# Designing a nanobody against a YbhB/YbcL family protein

The target is a YbhB/YbcL family Raf kinase inhibitor-like protein from Lactobacillaceae.

Target sequence: MKIEIPTMNGFIPDCYSKFANADQKIDGKPSRSFPIFITDAPDNAKTLAIYFRDFDSVPVCGFTWIHWLAANLPVQEIPANISHSKNKSIDFVQGNNSNISKFLGENSGPVEGYTGPMPPDKTHYYTLTVYALDT

Starting nanobody, numbered sequentially along the chain: EVQLVESGGGLVQAGGSLRLSCVASGITLSEHLIAWYRQPPGNERDWVATIRGGRIRYADSVKGRFTVSRDNAKNTLYLQMNSLEPEDTATYYCWDAFTDIWGQGTLVTVSS

The predicted pose of the binder on its target:
């Protein structure tokens, strides 16, 4: 299975991160999820799962920051903004991101689904894992 | 200002061919991830193809019938559509995944 996401020289574009426009944010947090283009998925794959996280956050807040957990996605291209779109054409489930933590206080933004990169101190390295599942 | 402008849509009989263009300004297409999408009447937008640098990928529904190419000197992306079928009827869009800019679309109608 091959996956592709929009990166420019290893950087996530502004519209999916802390430099997003106001309409790409919810409560000041970047909330427009990036697309994931998938080819050559295994023939026995029935669903996809997503785990997007930042472990360069450990020196800042003491734990890995979860940016997106999703499961039961169809084995297809994952559209931009699927996480918080009002008119979802795809039925899937999402878990909590680390905005639920007490570290952010009252202005946490959405605590479920995608929350985009907002590194406070320096460039962070993020890891995206896409699982192809037979269940 | 980033703009994408599609053209080349029209009415064509089943089995026919059509070539769409996407002219970009404000970006260099060869440096971005650009996608073709289509929206059939009354339905959601469907992914058709992506191009990033020299890598081109297609949705299964169009493999072997559609071909993407790029003219860097004209900053233009092409979608060559062959063996067209009535289910290919849609408004076709190009989209820049880096800027989140859509073109206005060009309508393709395939008659039986």
């Amino acid at each position: 299975m091959k996956i592709e996401i929009p990166t420019m020289n290893g950087f996530i574009p502004d519209c999916y991160s802390k430099f997003a426009n106001a309409d790409q944010k919810i409560d000041g947090k970047p909330s427009r999820s990036f697309p994931i283009f998938i080819t050559d998925a295994p023939d026995n794959a029935k669903t996809l799962a997503i785990y997007f996280r930042d472990f360069d956050s450990v020196p800042v807040c003491g734990f890995t920051w979860i940016h997106w957990l999703a499961a039961n996605l169809p084995v297809q291209e994952i559209p931009a903004n699927i996480s918080h779109s009002k008119n979802k054409s795809i039925d899937f489930v999402q878990g909590n991101n680390s905005n639920i933590s007490k570290f952010l206080g009252e202005n946490s933004g959405p605590v479920e689904g995608y929350t985009g990169p907002m590194p406070p101190d320096k460039t962070h390295y993020y890891t995206l894992t896409v699982y192809a599942l037979d269940t | 200002e980033v703009q994408l402008v599609e053209s080349g849509g029209g009415l064509v009989q089943a089995g026919g061919s059509l070539r769409l263009s996407c002219v970009a300004s404000g970006i260099t297409l060869s440096e971005h991830l650009i996608a073709w999408y289509r929206q059939p009447p009354g339905n959601e937008r469907d992914w058709v193809a992506t191009i990033r640098g020299g890598r081109i990928r297609y949705a299964d529904s169009v493999k072997g019938r559609f071909t993407v190419s790029r003219d860097n000197a004209k900053n233009t992306l092409y979608l060559q559509m062959n063996s067209l079928e009535p289910e290919d009827t849609a408004t076709y869009y190009c989209w820049d995944a880096f800027t989140d800019i859509w073109g206005q679309g060009t309508l393709v109608t395939v008659s039986s």

All structures and binding outcomes here are computer predictions, not measurements.

## T50L

Problem: The binder's T50, in CDR2, rests against target F37. Does T50L improve predicted binding over the starting design?

Solution: Yes, predicted binding improves, and this variant becomes the template. L50 keeps F37 and also reaches target E4. The longer, nonpolar side chain probably covers this strand surface better.

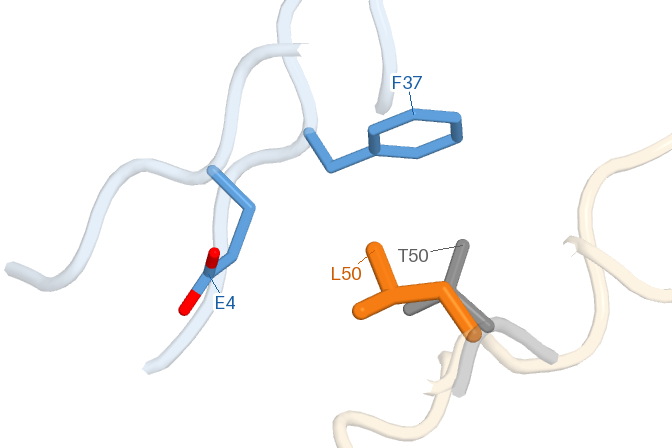
T50L beside target E4 and F37, with the old side chain gray, the new one orange and target residues blue. In every panel, a dashed line is a polar contact in that particular model; the discussion ignores those that don't recur across predictions.

## L33P

Problem: The binder's L33, in CDR1, contacts target P6 and F37. True or false: L33P would cost predicted binding.

Solution: True, the predicted loss is large, so L33 stays. No reliable complex emerges. Proline may distort the backbone while removing leucine's hydrophobic reach.

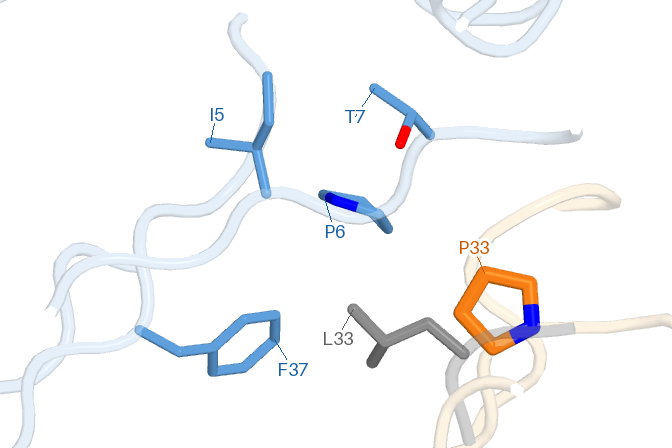
L33P near target I5, P6, T7 and F37.

## F98I

Problem: The binder's F98, in CDR3, lies against target P6, T7, M8 and P13. What happens to binding with F98I?

Solution: It likely goes up, and the template takes the change. I98 touches the same residues, so its contacts alone do not explain the gain. Elsewhere, binder R52 trades a hydrogen bond to the target's T7 backbone for a salt bridge with E4.

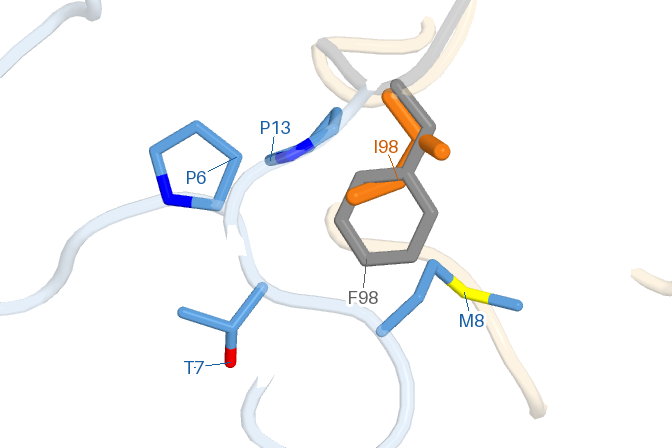
F98I among target P6, T7, M8 and P13.

## E31D

Problem: The binder's E31, in CDR1, only grazes target M8. Does E31D bind better than the template?

Solution: No, predicted binding is on a par, and the template stands. D31 keeps the charge and the marginal contact, suggesting that little depends on this side chain's length.

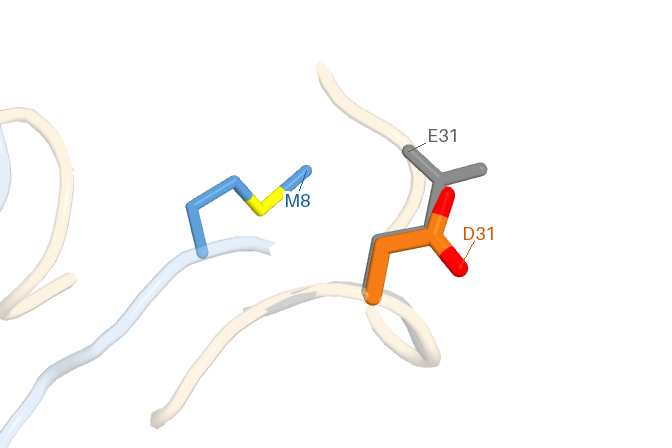
E31D near target M8.

## R57S

Problem: The binder's R57, in CDR2, forms a salt bridge with target E4 and touches T39, but sits near the like-charged K2. True or false: R57S would cost binding.

Solution: True, predicted binding drops, so R57 stays. S57 merely brushes T39. The lost bridge and packing apparently outweigh any relief from repulsion.

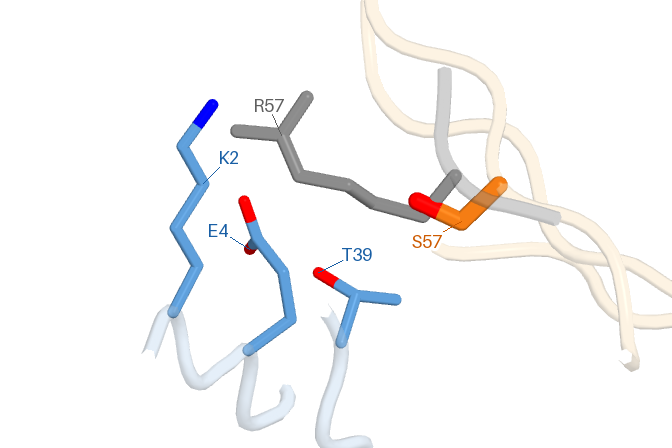
R57S with target K2, E4 and T39.

## D100N

Problem: The binder's D100, in CDR3, touches target C15 and forms a salt bridge with R32. What happens to binding with D100N?

Solution: It likely goes down, and the template keeps D100. N100 hydrogen-bonds to R32, which probably cannot make up for losing both the charge pairing and the C15 contact.

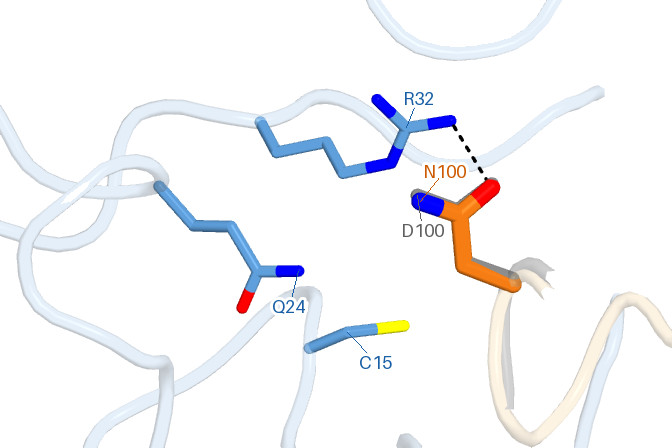
D100N near target C15, Q24 and R32.

## L50S

Problem: The binder's L50 lies against target E4 and F37. Does L50S improve on the template?

Solution: No, predicted binding declines sharply, so L50 stays. S50 hardly reaches F37, and binder Y37 and W47 lose contact with target F37 and T39, respectively. Small, polar serine probably leaves the aromatic ring poorly covered.

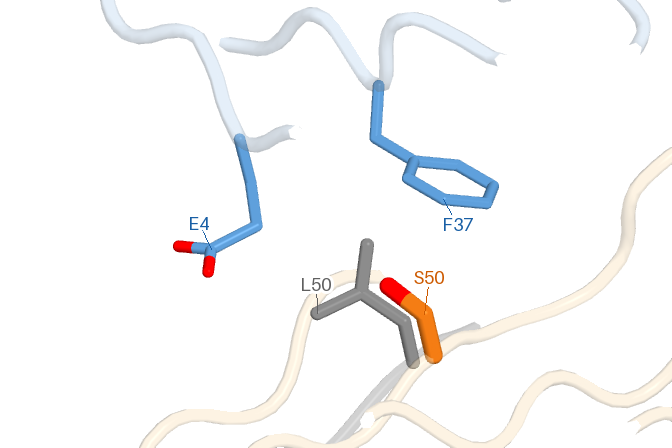
L50S beside target E4 and F37.

## L33I + R57Y + W95Y + A97Y

Problem: The binder's L33 touches target I5, P6 and F37, while R57 engages E4 and T39. In CDR3, W95 meets target P35 and A80, and A97 touches P6 and hydrogen-bonds through its backbone to Y16. True or false: L33I + R57Y + W95Y + A97Y would cost binding.

Solution: True, predicted binding falls steeply, and none of these changes is kept. The variant has no dependable bound arrangement. Crowding at position 97 or the lost R57 salt bridge could contribute, but no change can be singled out.

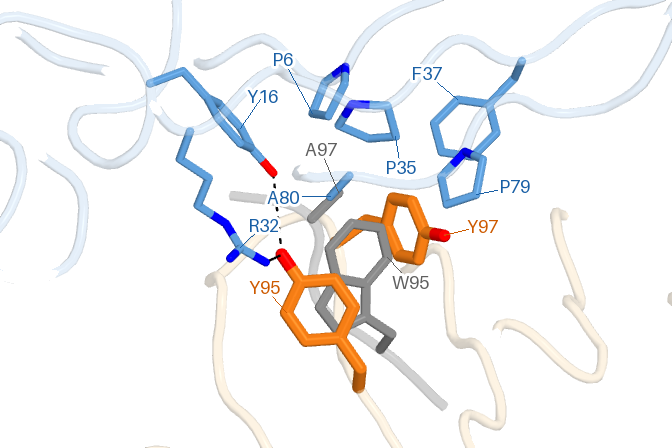
A97Y + W95Y near target P6, Y16, R32, P35, F37 and A80.

## D100L

Problem: The binder's D100 pairs with target R32 and touches C15. What happens to binding with D100L?

Solution: It likely goes down a long way, so the template stands. The prediction finds no convincing placement for the binder. Leucine offers arginine neither a charge nor a side-chain hydrogen bond, which may explain why it fares worse than asparagine.

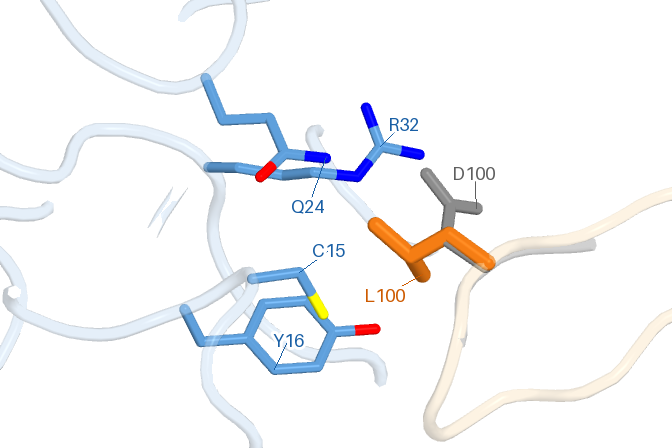
D100L near target C15, Y16, Q24 and R32.

## E31D + R52N + W95F + D100S

Problem: The binder's E31 grazes target M8, and R52, in CDR2, forms a salt bridge with E4 and a hydrogen bond with T7. Binder W95 meets target P35 and A80, while D100 engages C15 and R32. Does E31D + R52N + W95F + D100S improve on the template?

Solution: Yes, predicted binding improves, and the whole set enters the template. N52 hydrogen-bonds to target E4, which binder L33 now touches too. S100 hydrogen-bonds to target R32 and adds contact with Y16. F95 only skims target Y16, P35 and A80, and D31 still grazes M8.

Smaller side chains may let the surfaces settle together while keeping polar partners for E4 and R32. E31D alone was neutral, and the credit cannot be divided among the others.

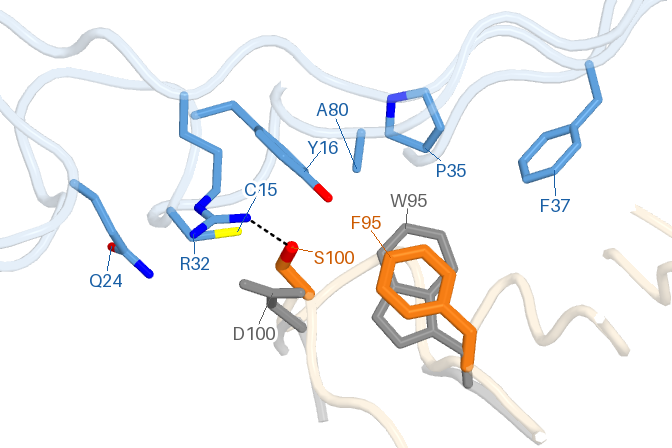
D100S + W95F near target C15, Y16, Q24, R32, P35 and A80.

## I98T

Problem: The binder's I98 contacts target P6, T7, M8 and P13. True or false: I98T would cost binding.

Solution: False; predicted binding is retained, though without a gain the template keeps I98. T98 holds M8 and P13 but loses P6 and T7, and binder H32 loses M8. The contacts do not explain this tolerance, although threonine shares isoleucine's branched shape.

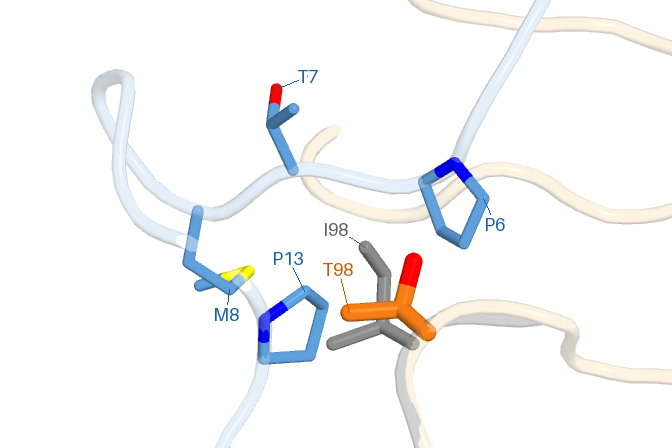
I98T among target P6, T7, M8 and P13.

## A97G

Problem: The binder's A97 touches target P6 and makes a backbone hydrogen bond to Y16. What happens to binding with A97G?

Solution: It likely stays put, and A97 remains. G97 loses P6 but keeps the hydrogen bond, suggesting that the backbone matters more here than the methyl group.

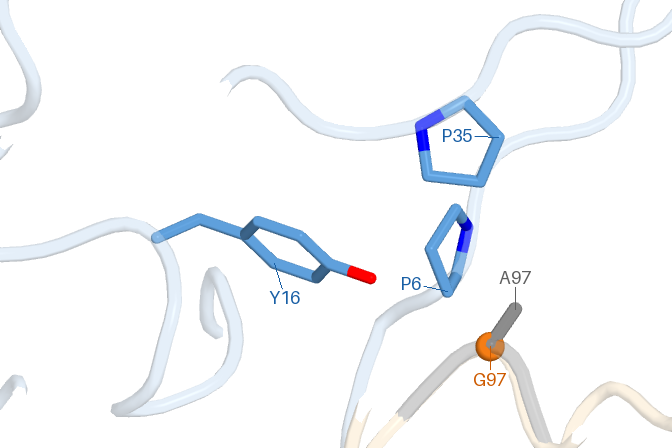
A97G near target P6, Y16 and P35.

## R55Y + R57S + F95W + I98V

Problem: The binder's R55 and R57, in CDR2, form salt bridges with target E4. Binder F95 skims target Y16, P35 and A80, and I98 covers P6, T7, M8 and P13. Does R55Y + R57S + F95W + I98V improve on the template?

Solution: No, predicted binding declines, and the template stands. Y55 touches target K2 and E4 and hydrogen-bonds to T39, which S57 scarcely reaches. W95 presses against target P35 and A80, V98 retains only M8 and P13, and binder S100 loses Y16. Removing the E4 salt bridges is a plausible cause, since R57S alone also hurt, but the other changes may contribute.

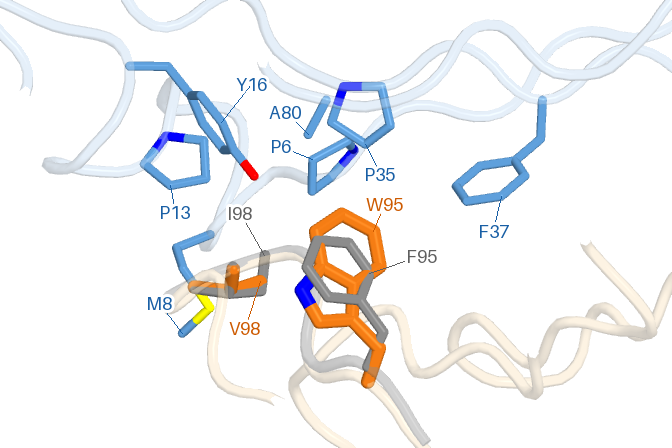
I98V + F95W near target P6, M8, P13, Y16, P35 and A80.

## Y58K

Problem: The binder's Y58, in CDR2, makes only glancing contact with target T39. True or false: Y58K would cost binding.

Solution: False; predicted binding holds level, and the template keeps Y58. K58 is just as peripheral, which probably explains the tolerance, although binder R57 gains packing against target E4.

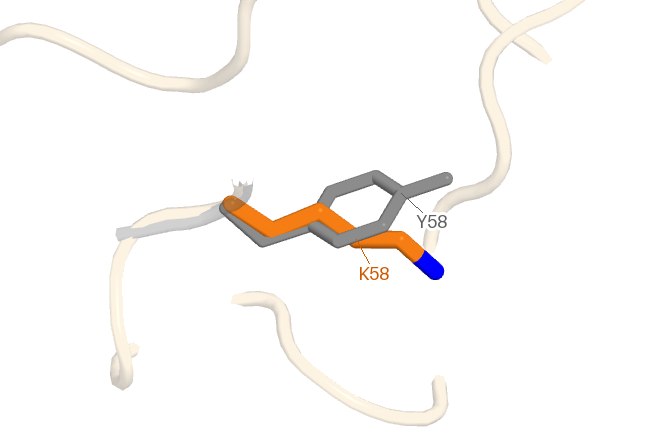
Y58K, with no target residue near enough to be drawn.

## L50T + I98Y + T99S + S100D

Problem: The binder's L50 covers target E4 and F37, and I98 meets P6, T7, M8 and P13. In CDR3, T99 brushes target C15, while S100 engages Y16 and R32. What happens to binding with L50T + I98Y + T99S + S100D?

Solution: It likely goes down sharply, and these changes are dropped. T50 loses target E4, Y98 loses P6, and S99 still brushes C15. D100 restores the R32 salt bridge but gives up Y16. Binder H32 and L33 lose target M8 and E4, respectively. Undoing the helpful T50L and returning a ring to position 98 are plausible causes, though neither is isolated here.

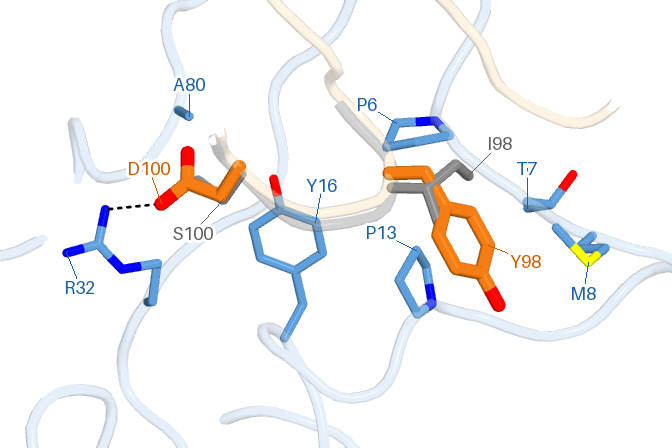
I98Y + S100D near target P6, T7, M8, P13, Y16 and R32.

## The resulting design

The best design carries E31D + T50L + R52N + W95F + F98I + D100S. It is predicted to bind far better than the start, with moderate confidence in the modelled interface.

Final sequence: EVQLVESGGGLVQAGGSLRLSCVASGITLSDHLIAWYRQPPGNERDWVALINGGRIRYADSVKGRFTVSRDNAKNTLYLQMNSLEPEDTATYYCFDAITSIWGQGTLVTVSS

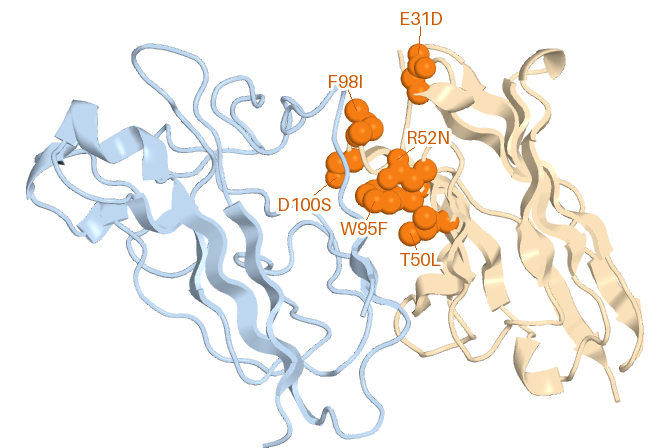
The final complex, with the target pale blue, the binder pale orange and the changed side chains as orange spheres.

## What this target wants

The predictions favor hydrophobic cover for target F37, with leucine at binder positions 33 and 50, supported by framework Y37 and W47. Around target E4, they favor keeping binder R55 and R57, with N52 as a hydrogen-bonding partner.

In CDR3, isoleucine or threonine at position 98 suits the target's M8 and P13 patch, and a small residue at 97 preserves the backbone bond to Y16. Position 100 appears to need a polar partner for target R32: aspartate beats asparagine, and serine works within the best combination. Binder positions 31 and 58 tolerate the changes tried.

The predictions argue against proline at binder position 33, serine at 50 or 57, leucine at 100 and, less certainly, aromatic bulk at 97 or 98.